The site on this DUF2977 domain-containing protein mixes nonpolar and charged side chains across helices, strands and loops. A binder has to cover the greasy surface without cutting polar groups off from both water and a partner.

Target sequence: MEIEKVVYNVHNGQPFLVVKNEEGENVYPEFEYTEVPVPEGVYLPAFFDVYKNQWIGSTKEEFEKTLPKETSVNKDLLISQLTIKVAAQESEMTQLKSLIGNLTLEVAQLKGGAMG

Starting minibinder, 75 residues: PSEAEQEREIERLARIQVEAMSPTARRQFARIYLAERGEALPEDASDDEIDRLAARINFEIYLRQNREAVARLSQ

Folding the sequences together gives this model.
Amino acid sequence: MEIEKVVYNVHNGQPFLVVKNEEGENVYPEFEYTEVPVPEGVYLPAFFDVYKNQWIGSTKEEFEKTLPKETSVNKDLLISQLTIKVAAQESEMTQLKSLIGNLTLEVAQLKGGAMG
Amino acid sequence: PSEAEQEREIERLARIQVEAMSPTARRQFARIYLAERGEALPEDASDDEIDRLAARINFEIYLRQNREAVARLSQ
């Protein structure tokens, strides 16, 4: 699949890859987009101002307020999961391949039936 | 294309999407993604650990999106 360009959602800065369909036409996202990437150091929520041709970001404090405050979050579980993944860093590529392989197998079993 | 070729392409696209973001953007999108699921990036982790986790979370997001996009283009 040939990538024509990268565009960014004007409301949040997420990248979207413009590729050609089988008819040779570029497929663009349904959301409003810009070809201007979000600059380093710009905090979300951010939006692209078409008159200024630039991203308008938030302060770091405003971004922090958009995140849920911890009240009952299991920090120990999340830290344990992160610690396990970091400890296995020498096999990072192997772990990623295993994750992708498991997802691919699950999809194949749902679509084509079990192999056994 | 074979299933293996399609999966390699989906992975390649996801890597390009992650690389198209600055490290700051990766952290923020990962924090938003986790927050929607009642989770947060660990506050005590080093910057390197946070950057690795953020990149991994964004990669997973774009793998899913790219699988959906490829499926639509194949119809």

Every structure here is a model, and every effect on binding is predicted from those models rather than measured. Each step mutates the reference, the best binder so far. Residues belong to the binder unless marked as the target's.

Step 1 makes R67L in helix 3. For the binder in complex with the target, this is predicted to be an affinity-neutral change. Neither version docks reliably, so trading charge for a nonpolar side chain has no contacts to interpret. The start remains the reference.

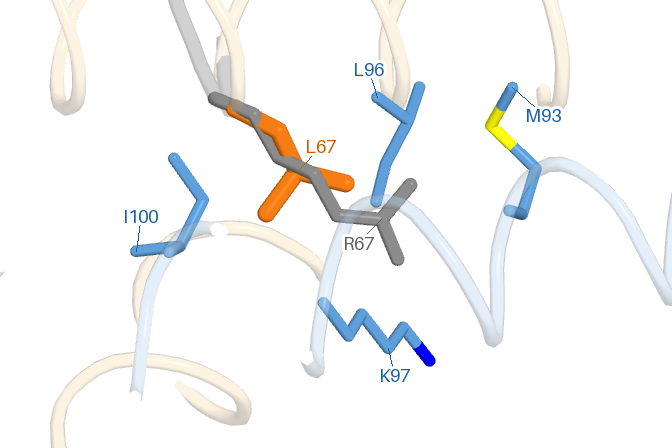
R67L near target Leu96 and Ile100, with the old binder overlaid on the new pose, the old side chain gray, the new one orange and target residues blue. Here and below, any dashes link polar atoms that lie close in one sampled model; the discussion ignores those that don't recur across predictions.

Step 2 pairs A35G in helix 2 with R52Y in helix 3. Put simply, the binder is expected to stick much as before. Removing a methyl group and adding an aromatic ring leaves its placement uncertain, and neither mutation is kept.

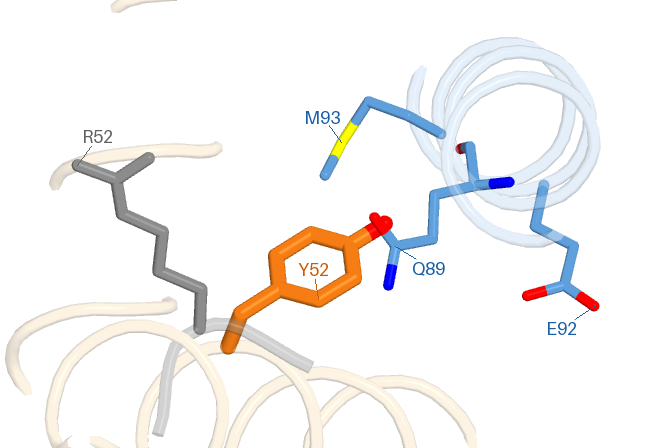
R52Y with target Gln89, Glu92 and Met93.

Step 3 makes L73M in helix 3. It would seem to leave predicted affinity higher. The binder now takes a definite pose, but the more flexible Met73 has no consistent partner, so its contacts do not explain the gain. This becomes the reference.

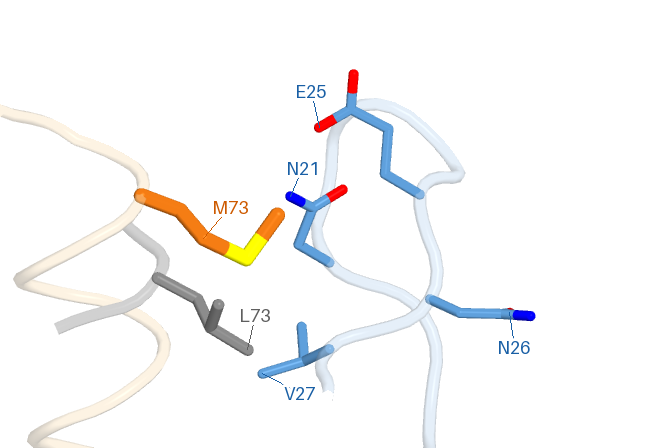
L73M near target Asn26 and Val27, with the old binder overlaid on the new pose.

Step 4 combines A20L in helix 1 with R64I in helix 3, a strongly affinity-reducing change in the model. Ala20 sits against target Val6 and Pro15, its backbone hydrogen-bonded to target Tyr8, while Arg64 makes no lasting contact. The variant no longer docks reliably. Leucine may crowd a close fit, though neither mutation is tested alone.

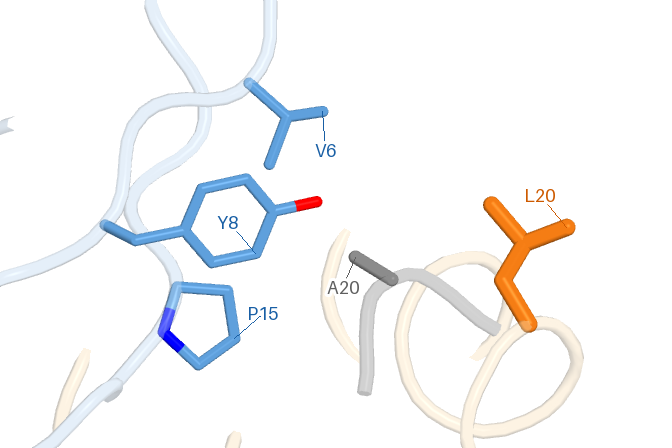
A20L overlaid on the earlier pose, with target Val6, Tyr8 and Pro15.

Step 5, R31S in helix 2, is predicted to make the binder stick less tightly. Arg31 lies against target Phe63, and with serine the pose becomes uncertain. Serine is probably too short to cover the ring.

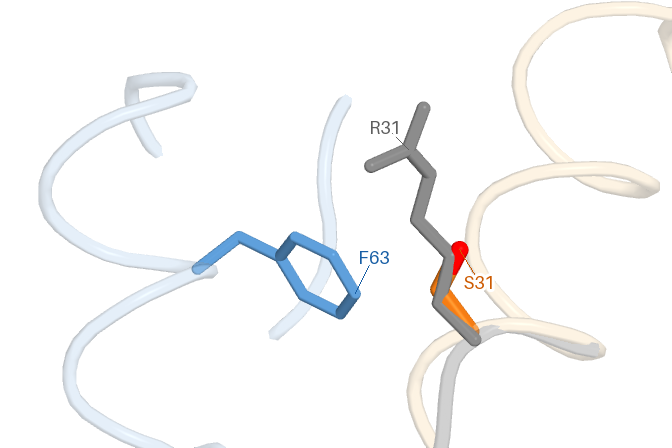
R31S overlaid on the earlier pose, with target Phe63.

Step 6 joins R56E and M73R in helix 3, which seem to leave computed affinity about where it was. Position 56 holds no stable contact with either charge, and Arg73, in a different pose, only grazes target Val27. The reference keeps Arg56 and Met73.

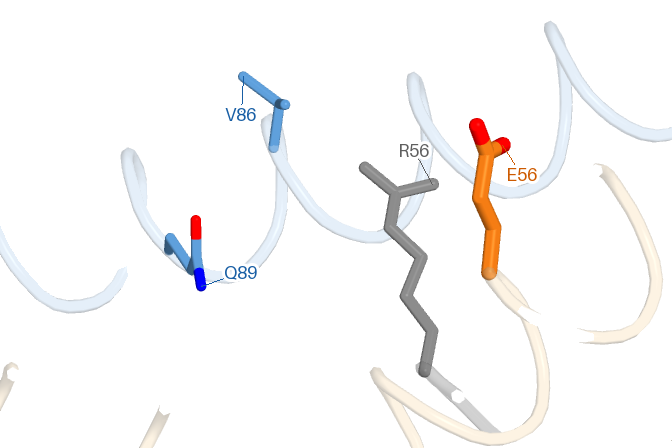
R56E with target Val86 and Gln89.

Step 7 makes I32F in helix 2. In the modelled complex, this is an affinity-reducing change. Ile32 nestles against target Phe63 and Leu67, whereas the variant finds no dependable placement. A rigid ring may fit poorly where the smaller, branched side chain sits.

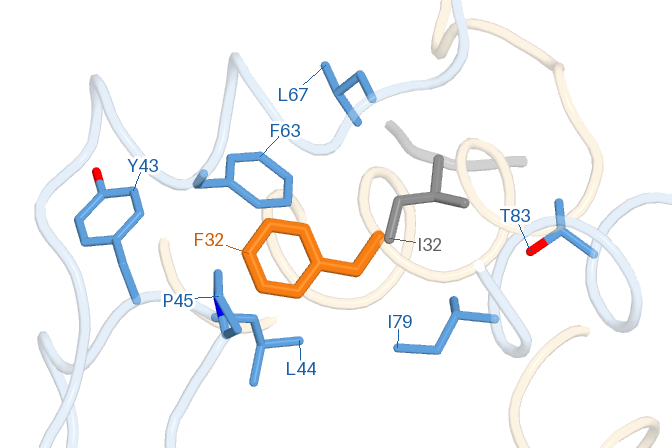
I32F overlaid on the earlier pose, with target Leu44, Phe63 and Leu67.

Step 8 makes R67K in helix 3. Put simply, the predicted grip is looser. Lysine keeps the charge and Arg67 has no regular target partner, yet the pose becomes uncertain. The contacts offer no explanation.

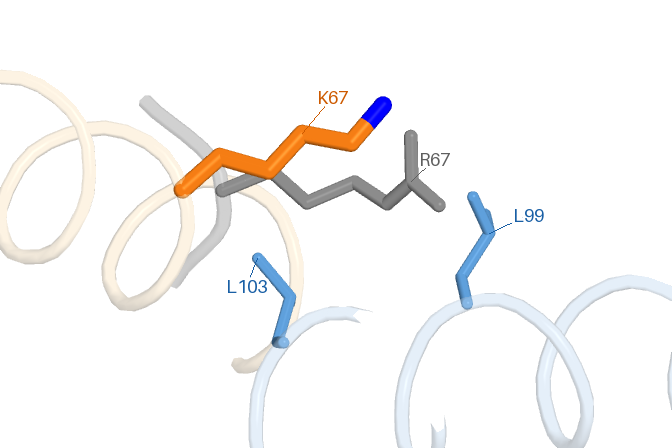
R67K with target Leu99 and Leu103.

Step 9 pairs Q28N in helix 2 with E39L in the following loop, and predicted affinity comes out higher. In a new pose, the shorter Asn28 still meets target Tyr43, Leu44 and Phe63, but hydrogen-bonds to the target backbone at Val42 instead of Leu44. Leu39 rests on target Leu78 and Gln81, where glutamate held nothing. Added nonpolar burial is a plausible reason, but the two effects cannot be separated. Both mutations enter the reference.

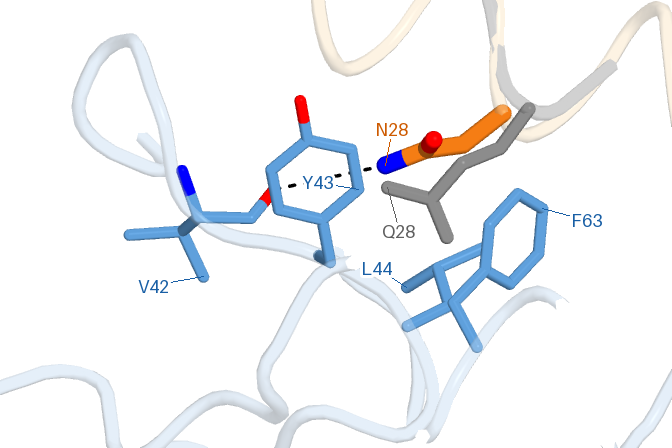
Q28N with target Val42, Tyr43, Leu44 and Phe63, the old binder overlaid on the new pose.

Step 10, D44P in that loop, is computed to be an affinity-reducing change. Asp44 brushes target Asn74 and Lys75, and proline does not. Ser22 also loses its hydrogen bond to target Glu40, and Arg31 its packing against target Glu64. Proline's constrained backbone may disturb how the binder seats.

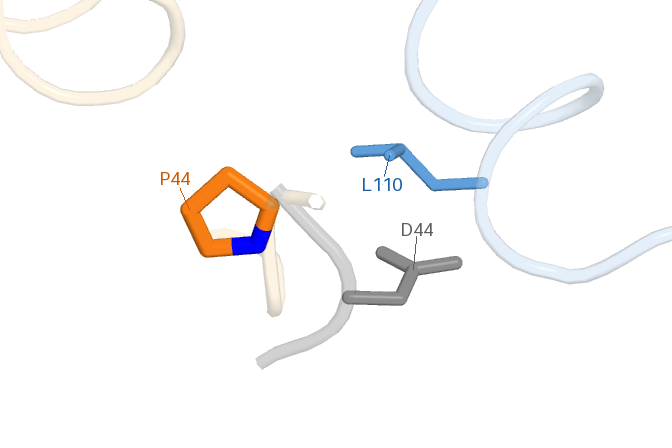
D44P near target Leu110, with the old binder overlaid on the new pose.

Step 11, L13M in helix 1, is expected to make the binder stick more tightly. Leucine touches target Ile3 and Leu17, while methionine spans target Met1 and Leu17, perhaps helped by its longer, unbranched chain. Elsewhere, Ala20 gains target Val6 and the Arg37 backbone hydrogen-bonds to target Lys85, while Phe29 leaves target Gly13. Met13 is carried forward.

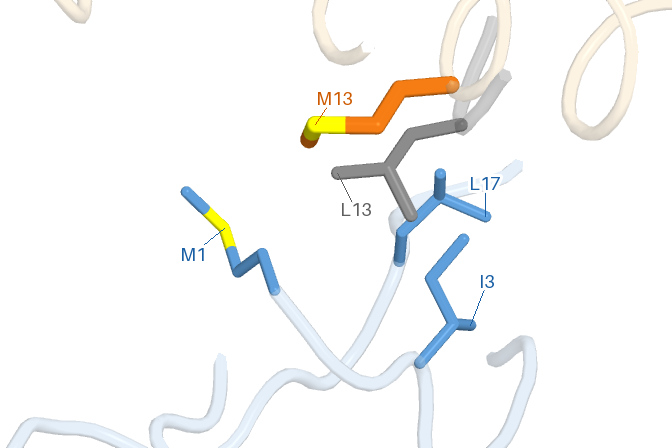
L13M with target Met1, Ile3 and Leu17.

Step 12 makes A35I in helix 2. It would seem that modelled affinity hardly moves. Alanine meets target Pro68, and isoleucine adds target Leu67 and Glu70. However, Arg31 loses its packing on target Phe63 and Leu67, and Ile16 on target Ile3, which may cancel the benefit. Ala35 stays.

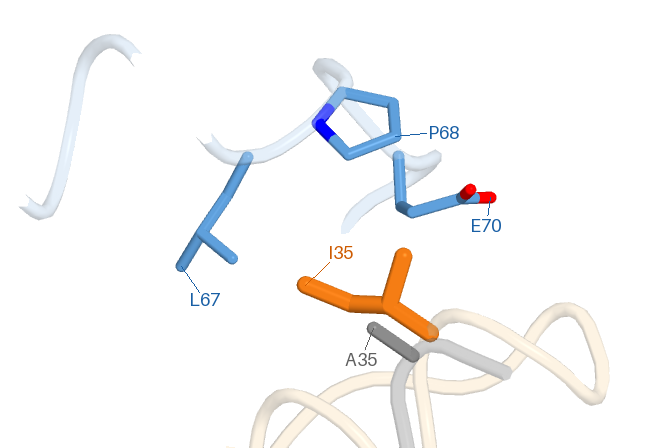
A35I with target Leu67, Pro68 and Glu70.

Step 13, F29S in helix 2, is affinity-neutral in the predicted complex. The ring covers target Asn12, Gln14 and Leu44, while serine only skims that leucine. Ala20 and Asn28 each switch a partner. The ring apparently contributes less than its size suggests, but the reference is unchanged.

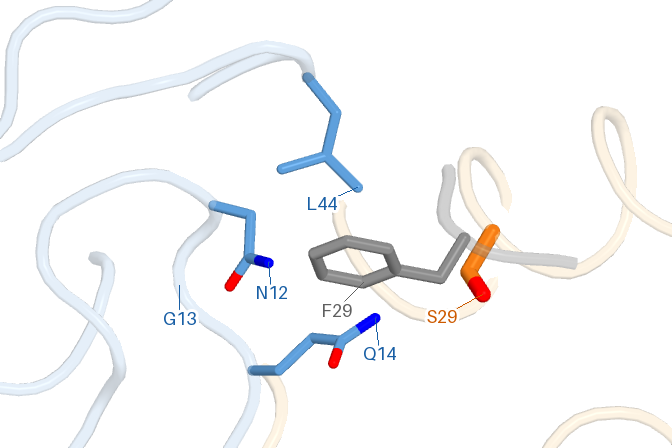
F29S with target Asn12, Gly13, Gln14 and Leu44.

Step 14 makes R31E in helix 2. Put simply, the modelled binder sticks less tightly. Arg31 by now lies along target Phe63, Glu64 and Leu67 and forms salt bridges with target Glu64 and Glu70. Glutamate retains only target Phe63, and the pose shifts. Together with the serine result, this suggests that the acidic patch favors both length and positive charge.

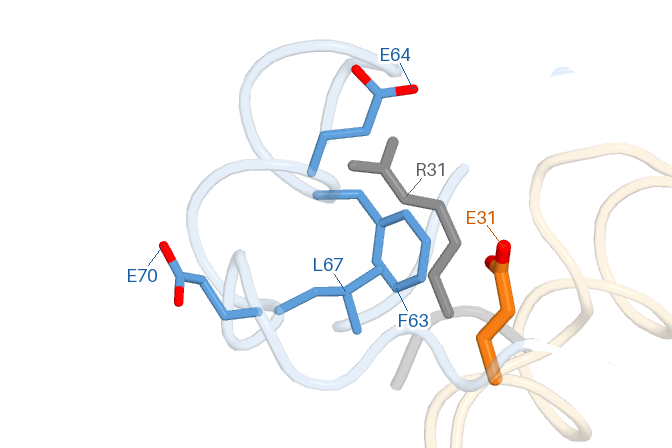
R31E with target Phe63, Glu64, Leu67 and Glu70.

Step 15 combines F29R in helix 2 with the loop mutation L41I, leaving predicted affinity about level. Arg29 only grazes target Gln14 and Leu44, and neither side chain at position 41 engages the target. Again the ring looks dispensable. Neither mutation is kept.

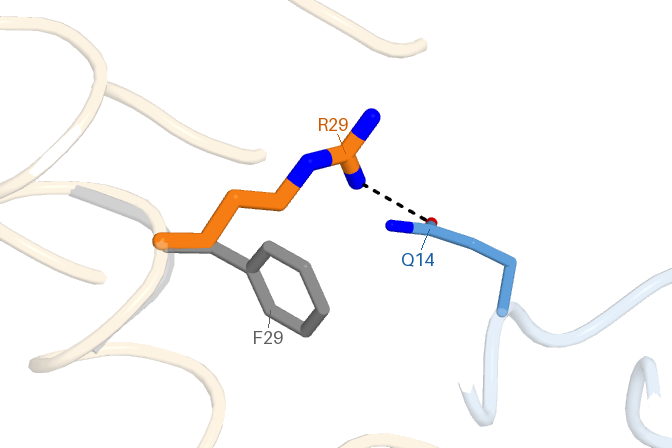
F29R near target Gln14, with the old binder overlaid on the new pose.

Step 16, the loop mutation D44R, is predicted to reduce affinity. Asp44 rests against target Asn74, but arginine finds no stable partner. The pose shifts, Ile16 and Ala20 lose packing, and Arg37 loses its hydrogen bond to target Lys85. As with proline, the losses extend beyond the site, so aspartate may help position the loop.

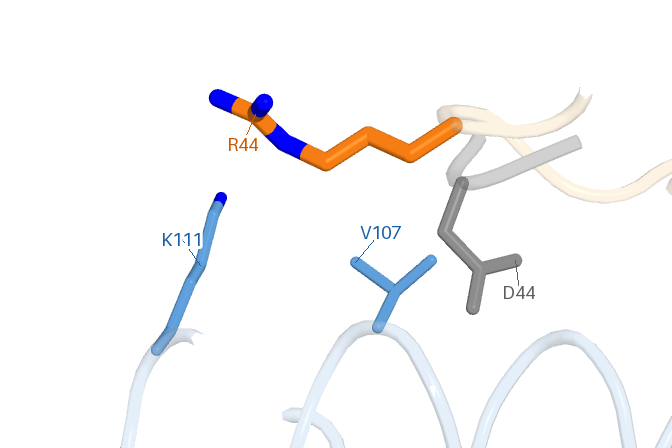
D44R near target Val107 and Lys111, with the old binder overlaid on the new pose.

Step 17 makes E9V in helix 1, and the binder is expected to hold on about as before. Glu9 has only marginal contact with target Met1, and valine has none that persists, so there is probably little at stake here. Glu9 stays.

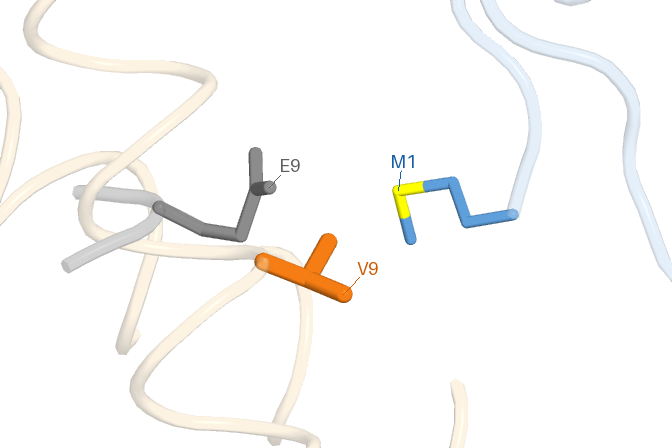
E9V with target Met1.

Step 18 makes A25M in helix 2, which would seem to leave computed affinity higher. Alanine makes no sustained contact, whereas methionine reaches target Val38 and Leu44. Covering these nonpolar side chains plausibly outweighs the packing lost at Ile16 and Ala20 and the lost hydrogen bond from Asn28 to the backbone of target Val42. Met25 joins the reference.

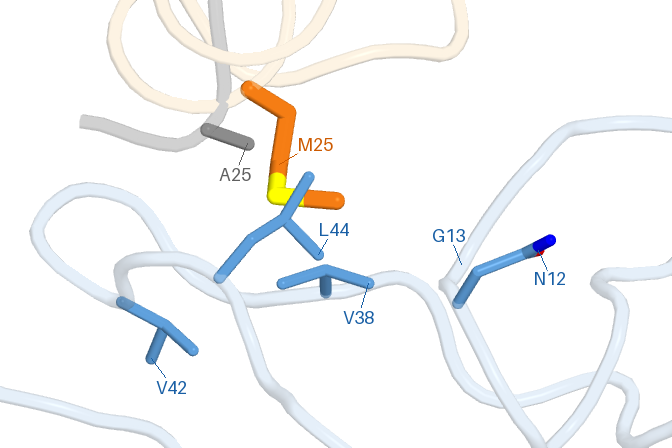
A25M with target Val38, Val42 and Leu44.

Step 19 makes the loop mutation E43L, an affinity-neutral change in the model. Glu43 forms a backbone-to-backbone hydrogen bond with target Val73. Leu43 instead leans on target Ser72, and Ile16 picks up target Leu17. The trade appears even, and Glu43 stays.

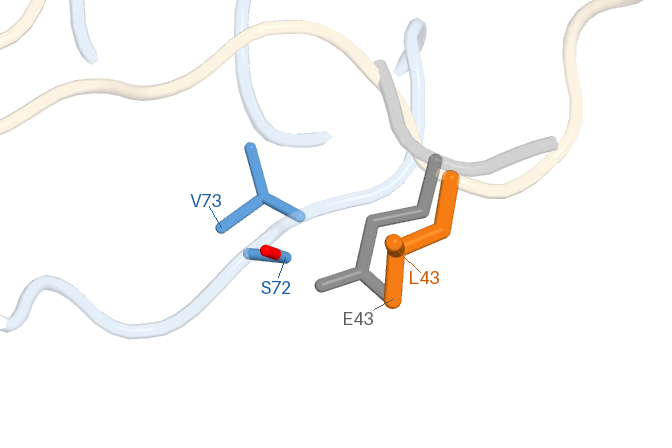
E43L with target Ser72 and Val73.

The best design is the reference from step 18, carrying L13M, A25M, Q28N, E39L and L73M. It is predicted to bind far better than the start, with a confidently modelled interface.

Final sequence: PSEAEQEREIERMARIQVEAMSPTMRRNFARIYLAERGLALPEDASDDEIDRLAARINFEIYLRQNREAVARMSQ

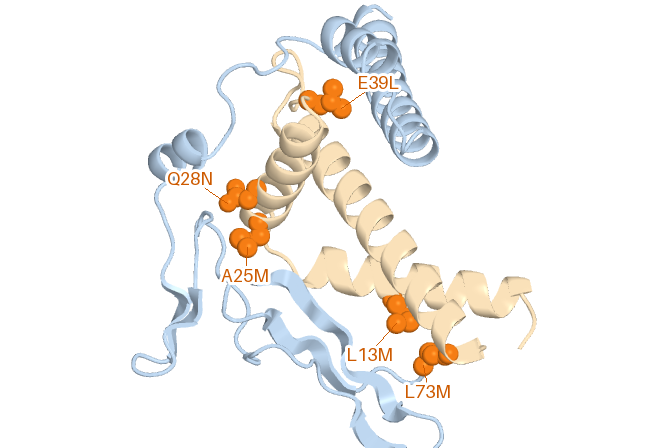
The final complex, with the target pale blue, the binder pale orange and side chains that differ from the start as orange spheres.

The predictions favor an interface centered on helix 2. It takes a long nonpolar side chain at position 25 for target Val38 and Leu44, a long cation at 31 for target Phe63 and Glu64, and isoleucine over phenylalanine at 32. Thr24 and Asn28 add hydrogen bonds to the target loop running from Glu40 to Leu44, and Tyr33 and Arg37 engage target Glu92, though of these four only position 28 is varied.

On helix 1, the models prefer methionine at 13 and probably a small residue at 20. In the loop after helix 2, they favor aspartate at 44, and leucine at 39 when paired with Asn28. Met73, which finally rests on target Met1, is preferred to leucine for unclear reasons. Positions 9, 29, 35 and 43 tolerate the replacements tried without gaining from them. The predictions argue against serine or glutamate at 31, added bulk at 32 and possibly 20, proline or arginine at 44, and lysine at 67.